A nanobody against an IS200-like transposase domain

How can a few loops hold a surface where oily and aromatic side chains lie among charges and exposed backbone? That is the problem posed by this patch of helices and loops on a transposase IS200-like domain-containing protein from the Microgenomates group. Every structure here is computed, and every verdict on binding is drawn from those structures, with nothing measured.

Target: MPYRQTVFTNGEYYHLTTRSIGENTAFPSTDDYSRAIEIINYYSRSSVPIRYSYFRRLSSKSQADLFASLKNFRVQIICFCLMPTHYHFIVKQSQDHGINHFIHDFQDSYVKYFNNLNSRHGALFQASFRAVHITSEEQFLHTCRYVHLNPYSSNLVKNYDGLTTYPWSSLPHYLNKINYPFISEDTASKMFKDRSIFLSFTLDHAQYQKTLEFLKHHTPGV

Starting nanobody: QVQLQESGGGLVQAGGSLRLSCAASGNLSGIFYMGWYRQAPGKERELVAGIIARIIINYADSVKGRFTISRDNAKNTVYLQMNSLKPEDTAVYYCAVLIWYEGPGADVEGYWGQGTQVTVSS

Co-folded model of the target and the binder:
Amino acid sequence: MPYRQTVFTNGEYYHLTTRSIGENTAFPSTDDYSRAIEIINYYSRSSVPIRYSYFRRLSSKSQADLFASLKNFRVQIICFCLMPTHYHFIVKQSQDHGINHFIHDFQDSYVKYFNNLNSRHGALFQASFRAVHITSEEQFLHTCRYVHLNPYSSNLVKNYDGLTTYPWSSLPHYLNKINYPFISEDTASKMFKDRSIFLSFTLDHAQYQKTLEFLKHHTPGV
Amino acid sequence: QVQLQESGGGLVQAGGSLRLSCAASGNLSGIFYMGWYRQAPGKERELVAGIIARIIINYADSVKGRFTISRDNAKNTVYLQMNSLKPEDTAVYYCAVLIWYEGPGADVEGYWGQGTQVTVSS
């Protein structure tokens, strides 16, 4: 039992983050990001019958048939962002222990893939993930904006075009540029109420967030 | 540069089948998306089917259950198997790829094929 950790409640919203150990690059290439996306899509579903590595080796027909049978979600993903050294999720828990199982299965599957590919052993991510309970619509919108702006505020991408097409986040999904079928549109509709206002709010603040992130990382001793 | 070569279009009677192919060549590192779009005369280009991250598949509602997209990663080729074709499937079909580059201005570039005509007669 984790010592004094957040207890996750079904139907509630949480911001989840984890960093790599030692700031090591967890996602060094398009193939690595792509594998992580595949794993998110698979393990967001409940009651998966086999490990993702075995699922991936099935025929296309068997994959389609098995995946069609996975109708229920243990977490509903509203926002995500994969960064070179860390990741963010904004989720609603759908089933008892759904968040813990999702994060553990995601990390276990990805780390086994990464270690095998790179002939390494041991953990890639820090042992416990950070979770923040989201309790208001204002907090939800601010947190979603923060997650979506991360590639811009961290200087990974240099401009709005790079940000709005960053494939490893949910922002291009909400801009209708990349469709990620694991994103819960029903839940997002309930929380955003007006998608165009949410997107305008997100993009209007991009430069401000970039300035704040720079100050956080370059202010010594505090 | 990326070049896309489509093939497999043609004239077919309603209820028939066609298989489209799109072979990608050139500098292909960073491909994360391959898909098929179509454009009928006087209409906007629309998504038909796409593959994200090698296996995450999306279909337009109008083609679900009739069309199947697949990818041969070794050949960098994407296929569209079109069954139970209807006259409203008549369009120019375009292959598209998206490539993510991590270099200066980490950005996405899109590439389109020249298109292949599919005509479904009633």

Numbering runs sequentially along each chain, without an antibody scheme. Substitutions are always in the binder, and each design is compared with the parent sequence, the best so far.

What does Gly30→Leu + Asn58→Ile do? Gly30 in CDR1 grazes target Thr30, while Asn58 in CDR2 hydrogen-bonds to target Asn179, including its backbone.

Result: The design is predicted to bind far worse, with no reliable pose, and the parent stays. Isoleucine's side chain cannot hydrogen-bond, a plausible cost, though Leu30 may also matter.

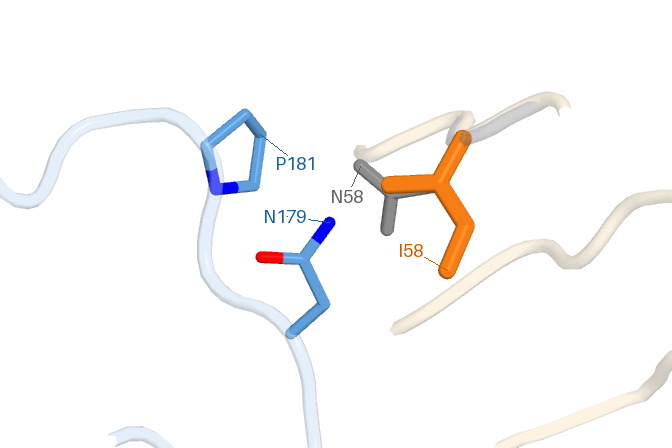
Asn58→Ile overlaid on the parent's pose near target Asn179 and Pro181, with the old side chain gray, the new one orange and target residues blue. These views use one predicted model apiece and draw its polar contacts as dashes; the text counts only contacts that most of the models share.

How does Ile52→Leu + Gly105→Asp fare? Ile52 in CDR2 rests against target Ile178 and Tyr180, and Gly105 in CDR3 brushes target Lys158.

Result: Predicted binding is about the same, so neither is kept. Leu52 has the same partners, and Asp105 forms a salt bridge with Lys158, which may gain little over contact with water.

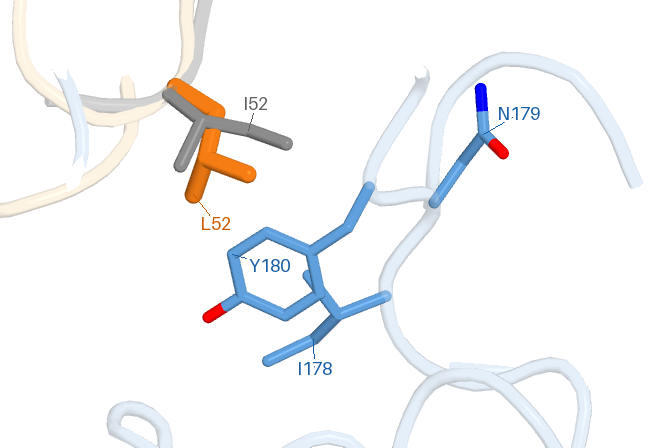
Ile52→Leu beside target Ile178, Asn179 and Tyr180.

What follows from Ile56→Trp + Asp107→Glu? Ile56 in CDR2 sits against target Ile37, Asn41 and Pro181. Asp107 in CDR3 only skims target Gly162 and Thr165.

Result: By the model, binding is far less likely, and the parent stands. No dependable pose emerges. Tryptophan may be too large for this niche, although its effect is not separated from that of Glu107.

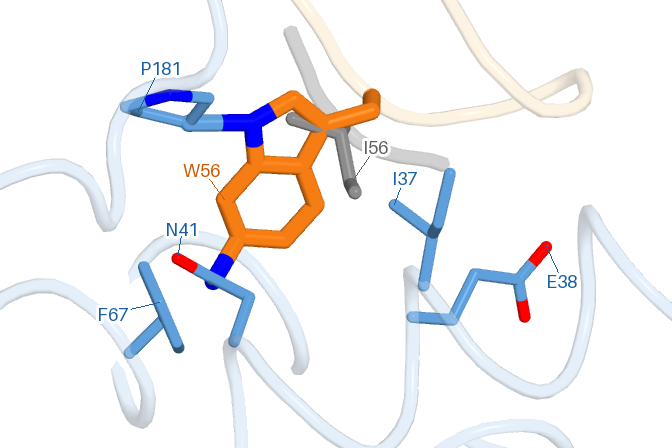
Ile56→Trp among target Ile37, Glu38, Asn41, Phe67 and Pro181.

What about Gly30→Thr + Phe32→Tyr? Gly30 lies at the edge of target Thr30, and Phe32 in CDR1 leans on target Pro167, Trp168 and Ile178.

Result: This pair is predicted to bind much worse and is dropped. The model cannot place it with confidence. Burying a hydroxyl in a nonpolar patch could be costly, as could losing glycine's flexibility.

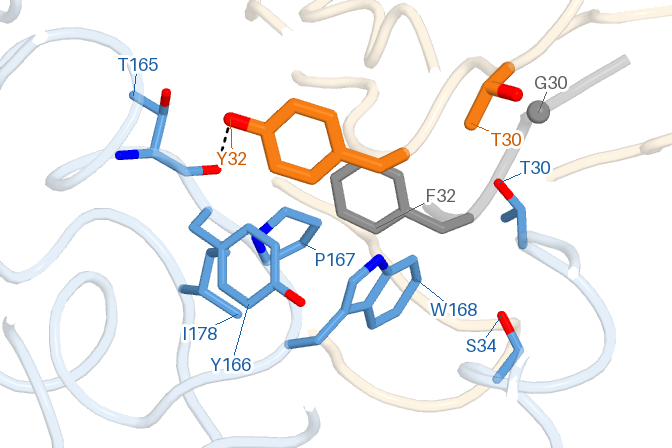
Phe32→Tyr + Gly30→Thr near target Thr30, Pro167, Trp168 and Ile178.

How does the model treat Ile31→His + Ala53→Leu? Ile31 in CDR1 scarcely meets target Thr30, while Ala53 in CDR2 lies against Ser34 and Ile37 on a target helix.

Result: It finds the design far less likely to bind, with no settled pose, so the parent remains. Leucine may crowd a helix that alanine lets the loop approach, though His31 could contribute.

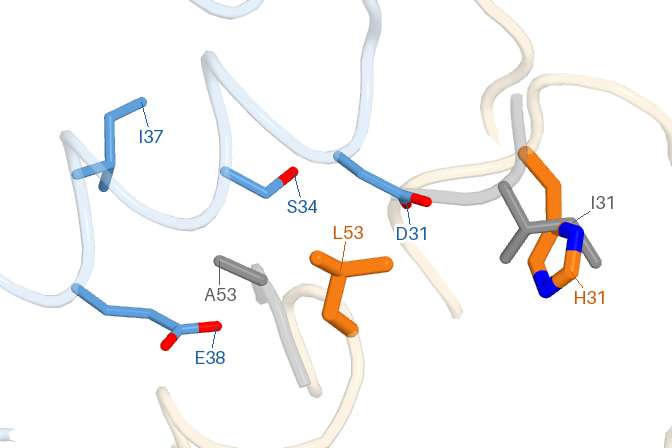
Ala53→Leu + Ile31→His near target Asp31, Ser34, Ile37 and Glu38.

What happens with Tyr33→Trp + Val108→Thr? Binder Tyr33 in CDR1 has no lasting target contact, and Val108 in CDR3 touches target Thr165 and Pro167.

Result: The design is predicted to bind far better and becomes the parent sequence. Thr108 stays against Thr165 and hydrogen-bonds to its backbone, while binder Ala53 gains contact with target Glu38. Threonine offers valine's shape with a hydroxyl, which probably suits exposed backbone. Trp33 makes no steady contact but might help by supporting the loops.

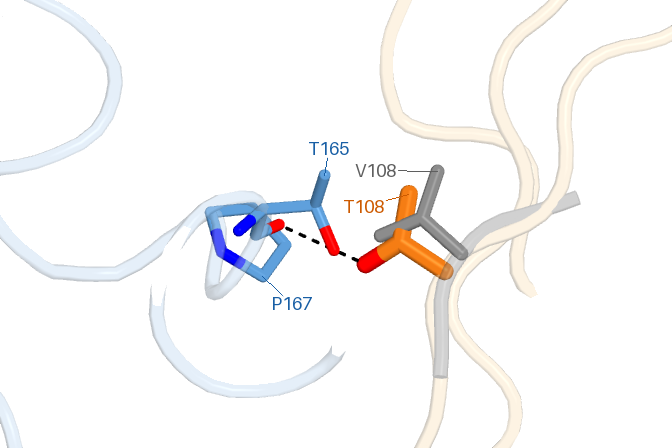
Val108→Thr beside target Thr165 and Pro167.

Where does Phe32→Leu + Gly105→Ser lead? Phe32 covers target Pro167, Trp168 and Ile178, and Gly105 lightly touches target Leu156 and Lys158.

Result: Predicted binding falls sharply, no trustworthy pose is found, and both are discarded. Leucine might fit the patch poorly or serine might disturb CDR3, but there are no contacts to decide the matter.

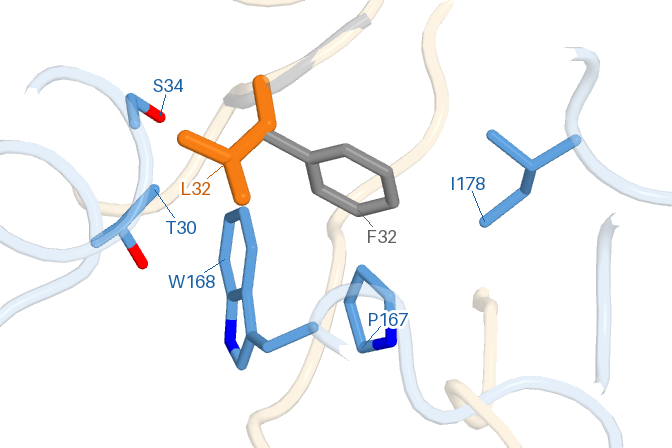
Phe32→Leu overlaid on the parent's pose near target Pro167, Trp168 and Ile178.

What is the effect of Gly30→Arg + Thr108→Trp? Gly30 just reaches target Thr30, and Thr108 bonds to the backbone of target Thr165.

Result: The model rates this design far less likely to bind and gives it no firm pose. The parent is retained. Tryptophan replaces the bonding hydroxyl with a bulky ring, a likely penalty. Losing Gly30 is also suspect, since every design lacking it fares badly.

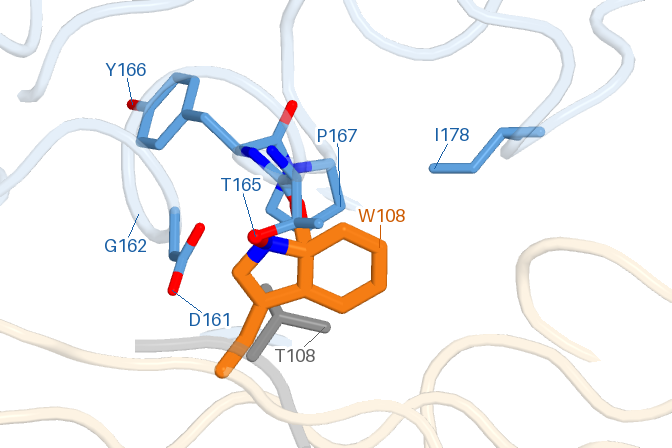
Thr108→Trp near target Gly162, Thr165, Tyr166 and Pro167.

How does Ile55→Thr + Glu102→Pro compare? In the current parent, Ile55 in CDR2 contacts target Phe55 and Gln63, while Glu102 in CDR3 skirts target Pro28, Ser29 and Thr30.

Result: It is predicted to bind better, and both substitutions carry forward. Thr55 hydrogen-bonds to target Tyr52, and binder Gly105 gains a backbone-to-backbone bond with target Leu156. Pro102 has no steady contact but may stiffen CDR3. Either substitution could account for the gain.

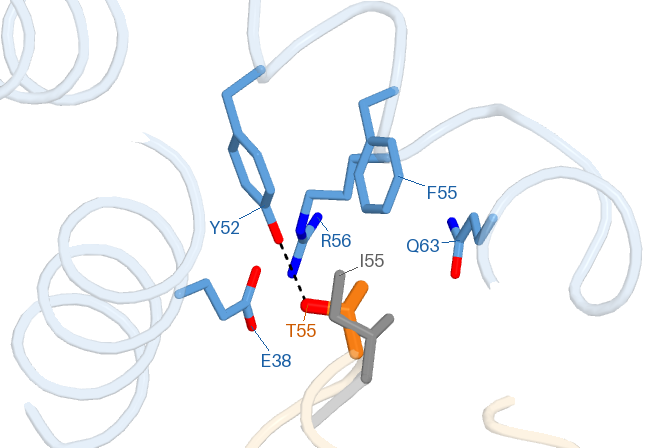
Ile55→Thr among target Glu38, Tyr52, Phe55, Arg56 and Gln63.

What comes of Ile52→Phe + Ile56→Leu? Ile52 meets target Ile178 and Tyr180, and Ile56 meets target Ile37, Asn41 and Pro181.

Result: Much worse binding is predicted, leaving the parent in place. Phe52 additionally reaches Ile37 and Trp168, while Leu56 trades Ile37 for target Glu38. The ring may displace its neighbour, which suggests that fit matters more than extra contact.

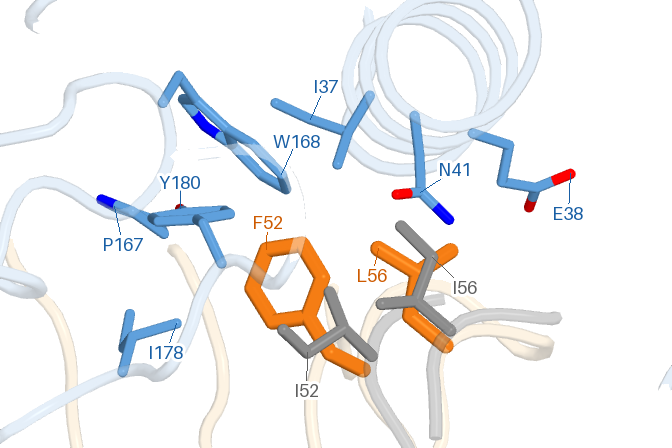
Ile56→Leu + Ile52→Phe among target Ile37, Glu38, Asn41, Trp168, Ile178 and Tyr180.

What does Phe32→Val + Leu98→Gln change? Phe32 lies on target Pro167, Trp168 and Ile178, and Leu98 in CDR3 also touches Ile178.

Result: By the model, binding is about as likely as before, and the parent is unchanged. Val32 keeps Pro167 and Trp168, Gln98 bonds to the backbone of target Lys177, and Gly105 loses its bond to Leu156. Gains and losses may cancel, so a ring at binder position 32 seems dispensable in this combination.

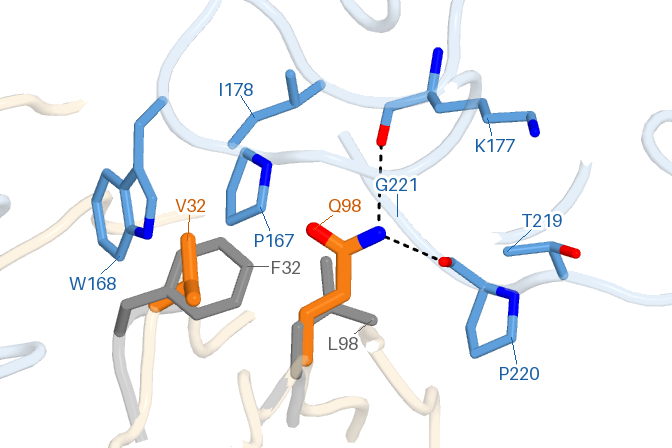
Phe32→Val + Leu98→Gln near target Pro167, Trp168, Lys177 and Ile178.

What about Ala53→Ser + Arg54→Glu? Ala53 touches target Ser34 and Glu38. Arg54 in CDR2 bonds to Glu38 through its backbone and lies against the like-charged target Arg56.

Result: The design is predicted to bind worse and is set aside. Ser53 hydrogen-bonds to Glu38 but leaves Ser34, and Glu54 keeps the backbone bond while forming a salt bridge with Arg56. These favorable-looking contacts do not explain the decline.

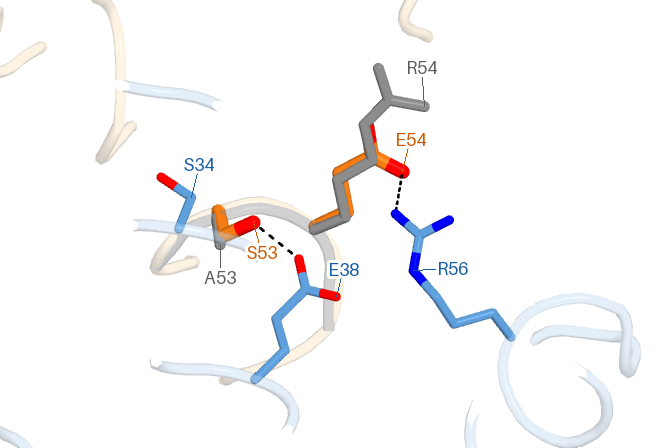
Arg54→Glu + Ala53→Ser beside target Ser34, Glu38 and Arg56.

How does Ile52→Leu + Thr55→Ser perform? Ile52 rests on target Ile178 and Tyr180, and Thr55 bonds to target Tyr52.

Result: Binding becomes less likely, by the model, so the parent stays. Ser55 keeps its bond, but Leu52 loses Ile178, binder Asn58 loses its bond to the Asn179 backbone, and Arg54 leaves target Arg56. Since Leu52 appeared harmless earlier, threonine's methyl group may help position CDR2, though the parent differed then.

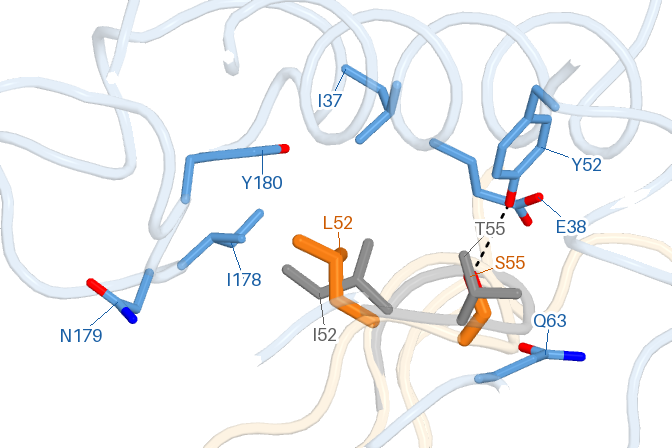
Ile52→Leu + Thr55→Ser near target Tyr52, Ile178, Asn179 and Tyr180.

What happens with Ile52→Val + Arg54→Glu? Ile52 contacts target Ile178 and Tyr180, while Arg54 adjoins target Glu38 and Arg56.

Result: Predicted binding is essentially level, and neither is adopted. Val52 retains only Tyr180. Glu54 keeps the backbone bond and pairs with Arg56, but sits near the negative Glu38, perhaps exchanging one repulsion for another. This hints that Ser53 was the costlier partner in the earlier Glu54 design.

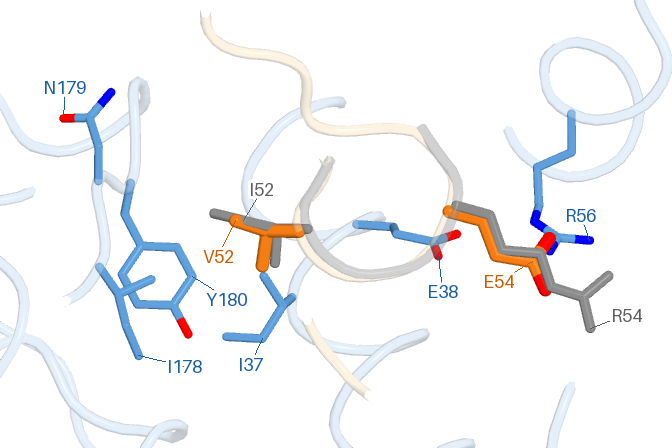
Arg54→Glu + Ile52→Val near target Glu38, Arg56, Ile178 and Tyr180.

What does Tyr101→Arg + Gly105→Asp do? Tyr101 in CDR3 has no persistent target contact, and Gly105 shares a backbone bond with target Leu156.

Result: The pair is predicted to bind better and becomes the parent sequence. Arg101 grazes target Thr30, Asp105 has no steady contact, and the Leu156 bonds from binder residues 105 and 106 disappear. Binder Trp100, however, gains a bond from its backbone to Thr30 and contact with target Tyr33. The benefit probably comes indirectly, from a reseated CDR3.

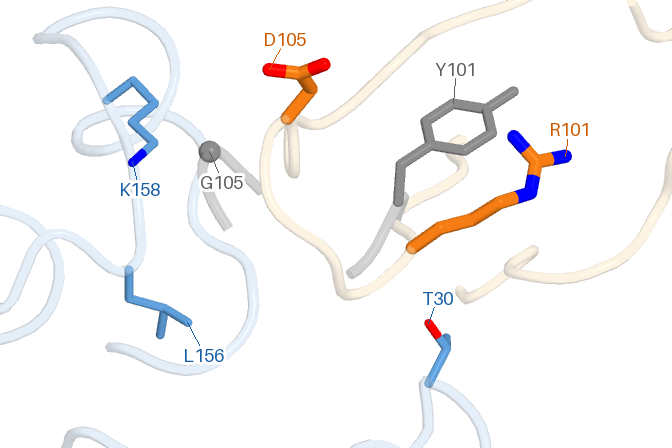
Gly105→Asp + Tyr101→Arg near target Thr30, Leu156 and Lys158.

How does Ala53→Leu + Arg54→Phe fare? Ala53 lies against target Ser34 and Glu38, and Arg54 meets target Glu38 and Arg56.

Result: The model makes binding far less likely, and the parent is kept. Leu53 adds target Ile37 and binder Leu47 reaches target Val222, but Phe54 only brushes Glu38 and Arg56, without the backbone bond, and Trp100 loses target Tyr33. Added bulk may shift the binder off its seat.

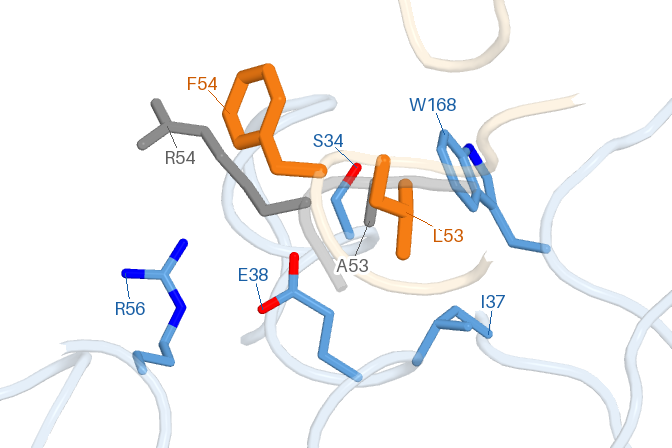
Ala53→Leu + Arg54→Phe near target Ser34, Ile37, Glu38 and Arg56.

The best design overall carries Tyr33→Trp + Ile55→Thr + Tyr101→Arg + Glu102→Pro + Gly105→Asp + Val108→Thr. It is predicted to bind far better than the start, with a confidently modelled interface.

Final nanobody: QVQLQESGGGLVQAGGSLRLSCAASGNLSGIFWMGWYRQAPGKERELVAGIIARTIINYADSVKGRFTISRDNAKNTVYLQMNSLKPEDTAVYYCAVLIWRPGPDADTEGYWGQGTQVTVSS

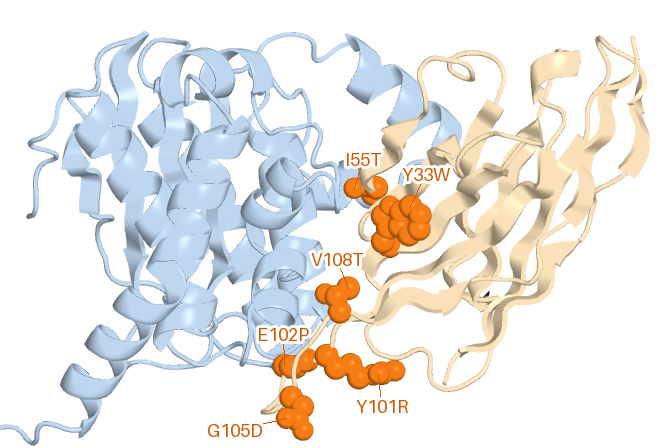
The final complex, with the target pale blue, the binder pale orange and side chains that differ from the start as orange spheres.

What does this target want? The predictions favor nonpolar cover for target Pro167 and Trp168, supplied by binder Phe32 and Trp100. They favor medium aliphatic side chains at binder position 52, against target Tyr180, and at 56, where isoleucine meets target Ile37, Asn41 and Pro181. Small Ala53 suits the helix, with the backbone of binder residue 54 bonded to target Glu38. Around these, compact polar residues supply hydrogen bonds: Thr55 to target Tyr52, Asn58 to target Asn179, and Thr108 to the target Thr165 backbone.

Because substitutions come in pairs, individual blame remains uncertain. Still, the predictions argue against replacing binder Gly30, enlarging Ala53, removing the polar side chain at 58, or putting aromatic rings at 52, 54, 56 or 108. They favor close fit and well-placed hydrogen bonds over added bulk or new salt bridges.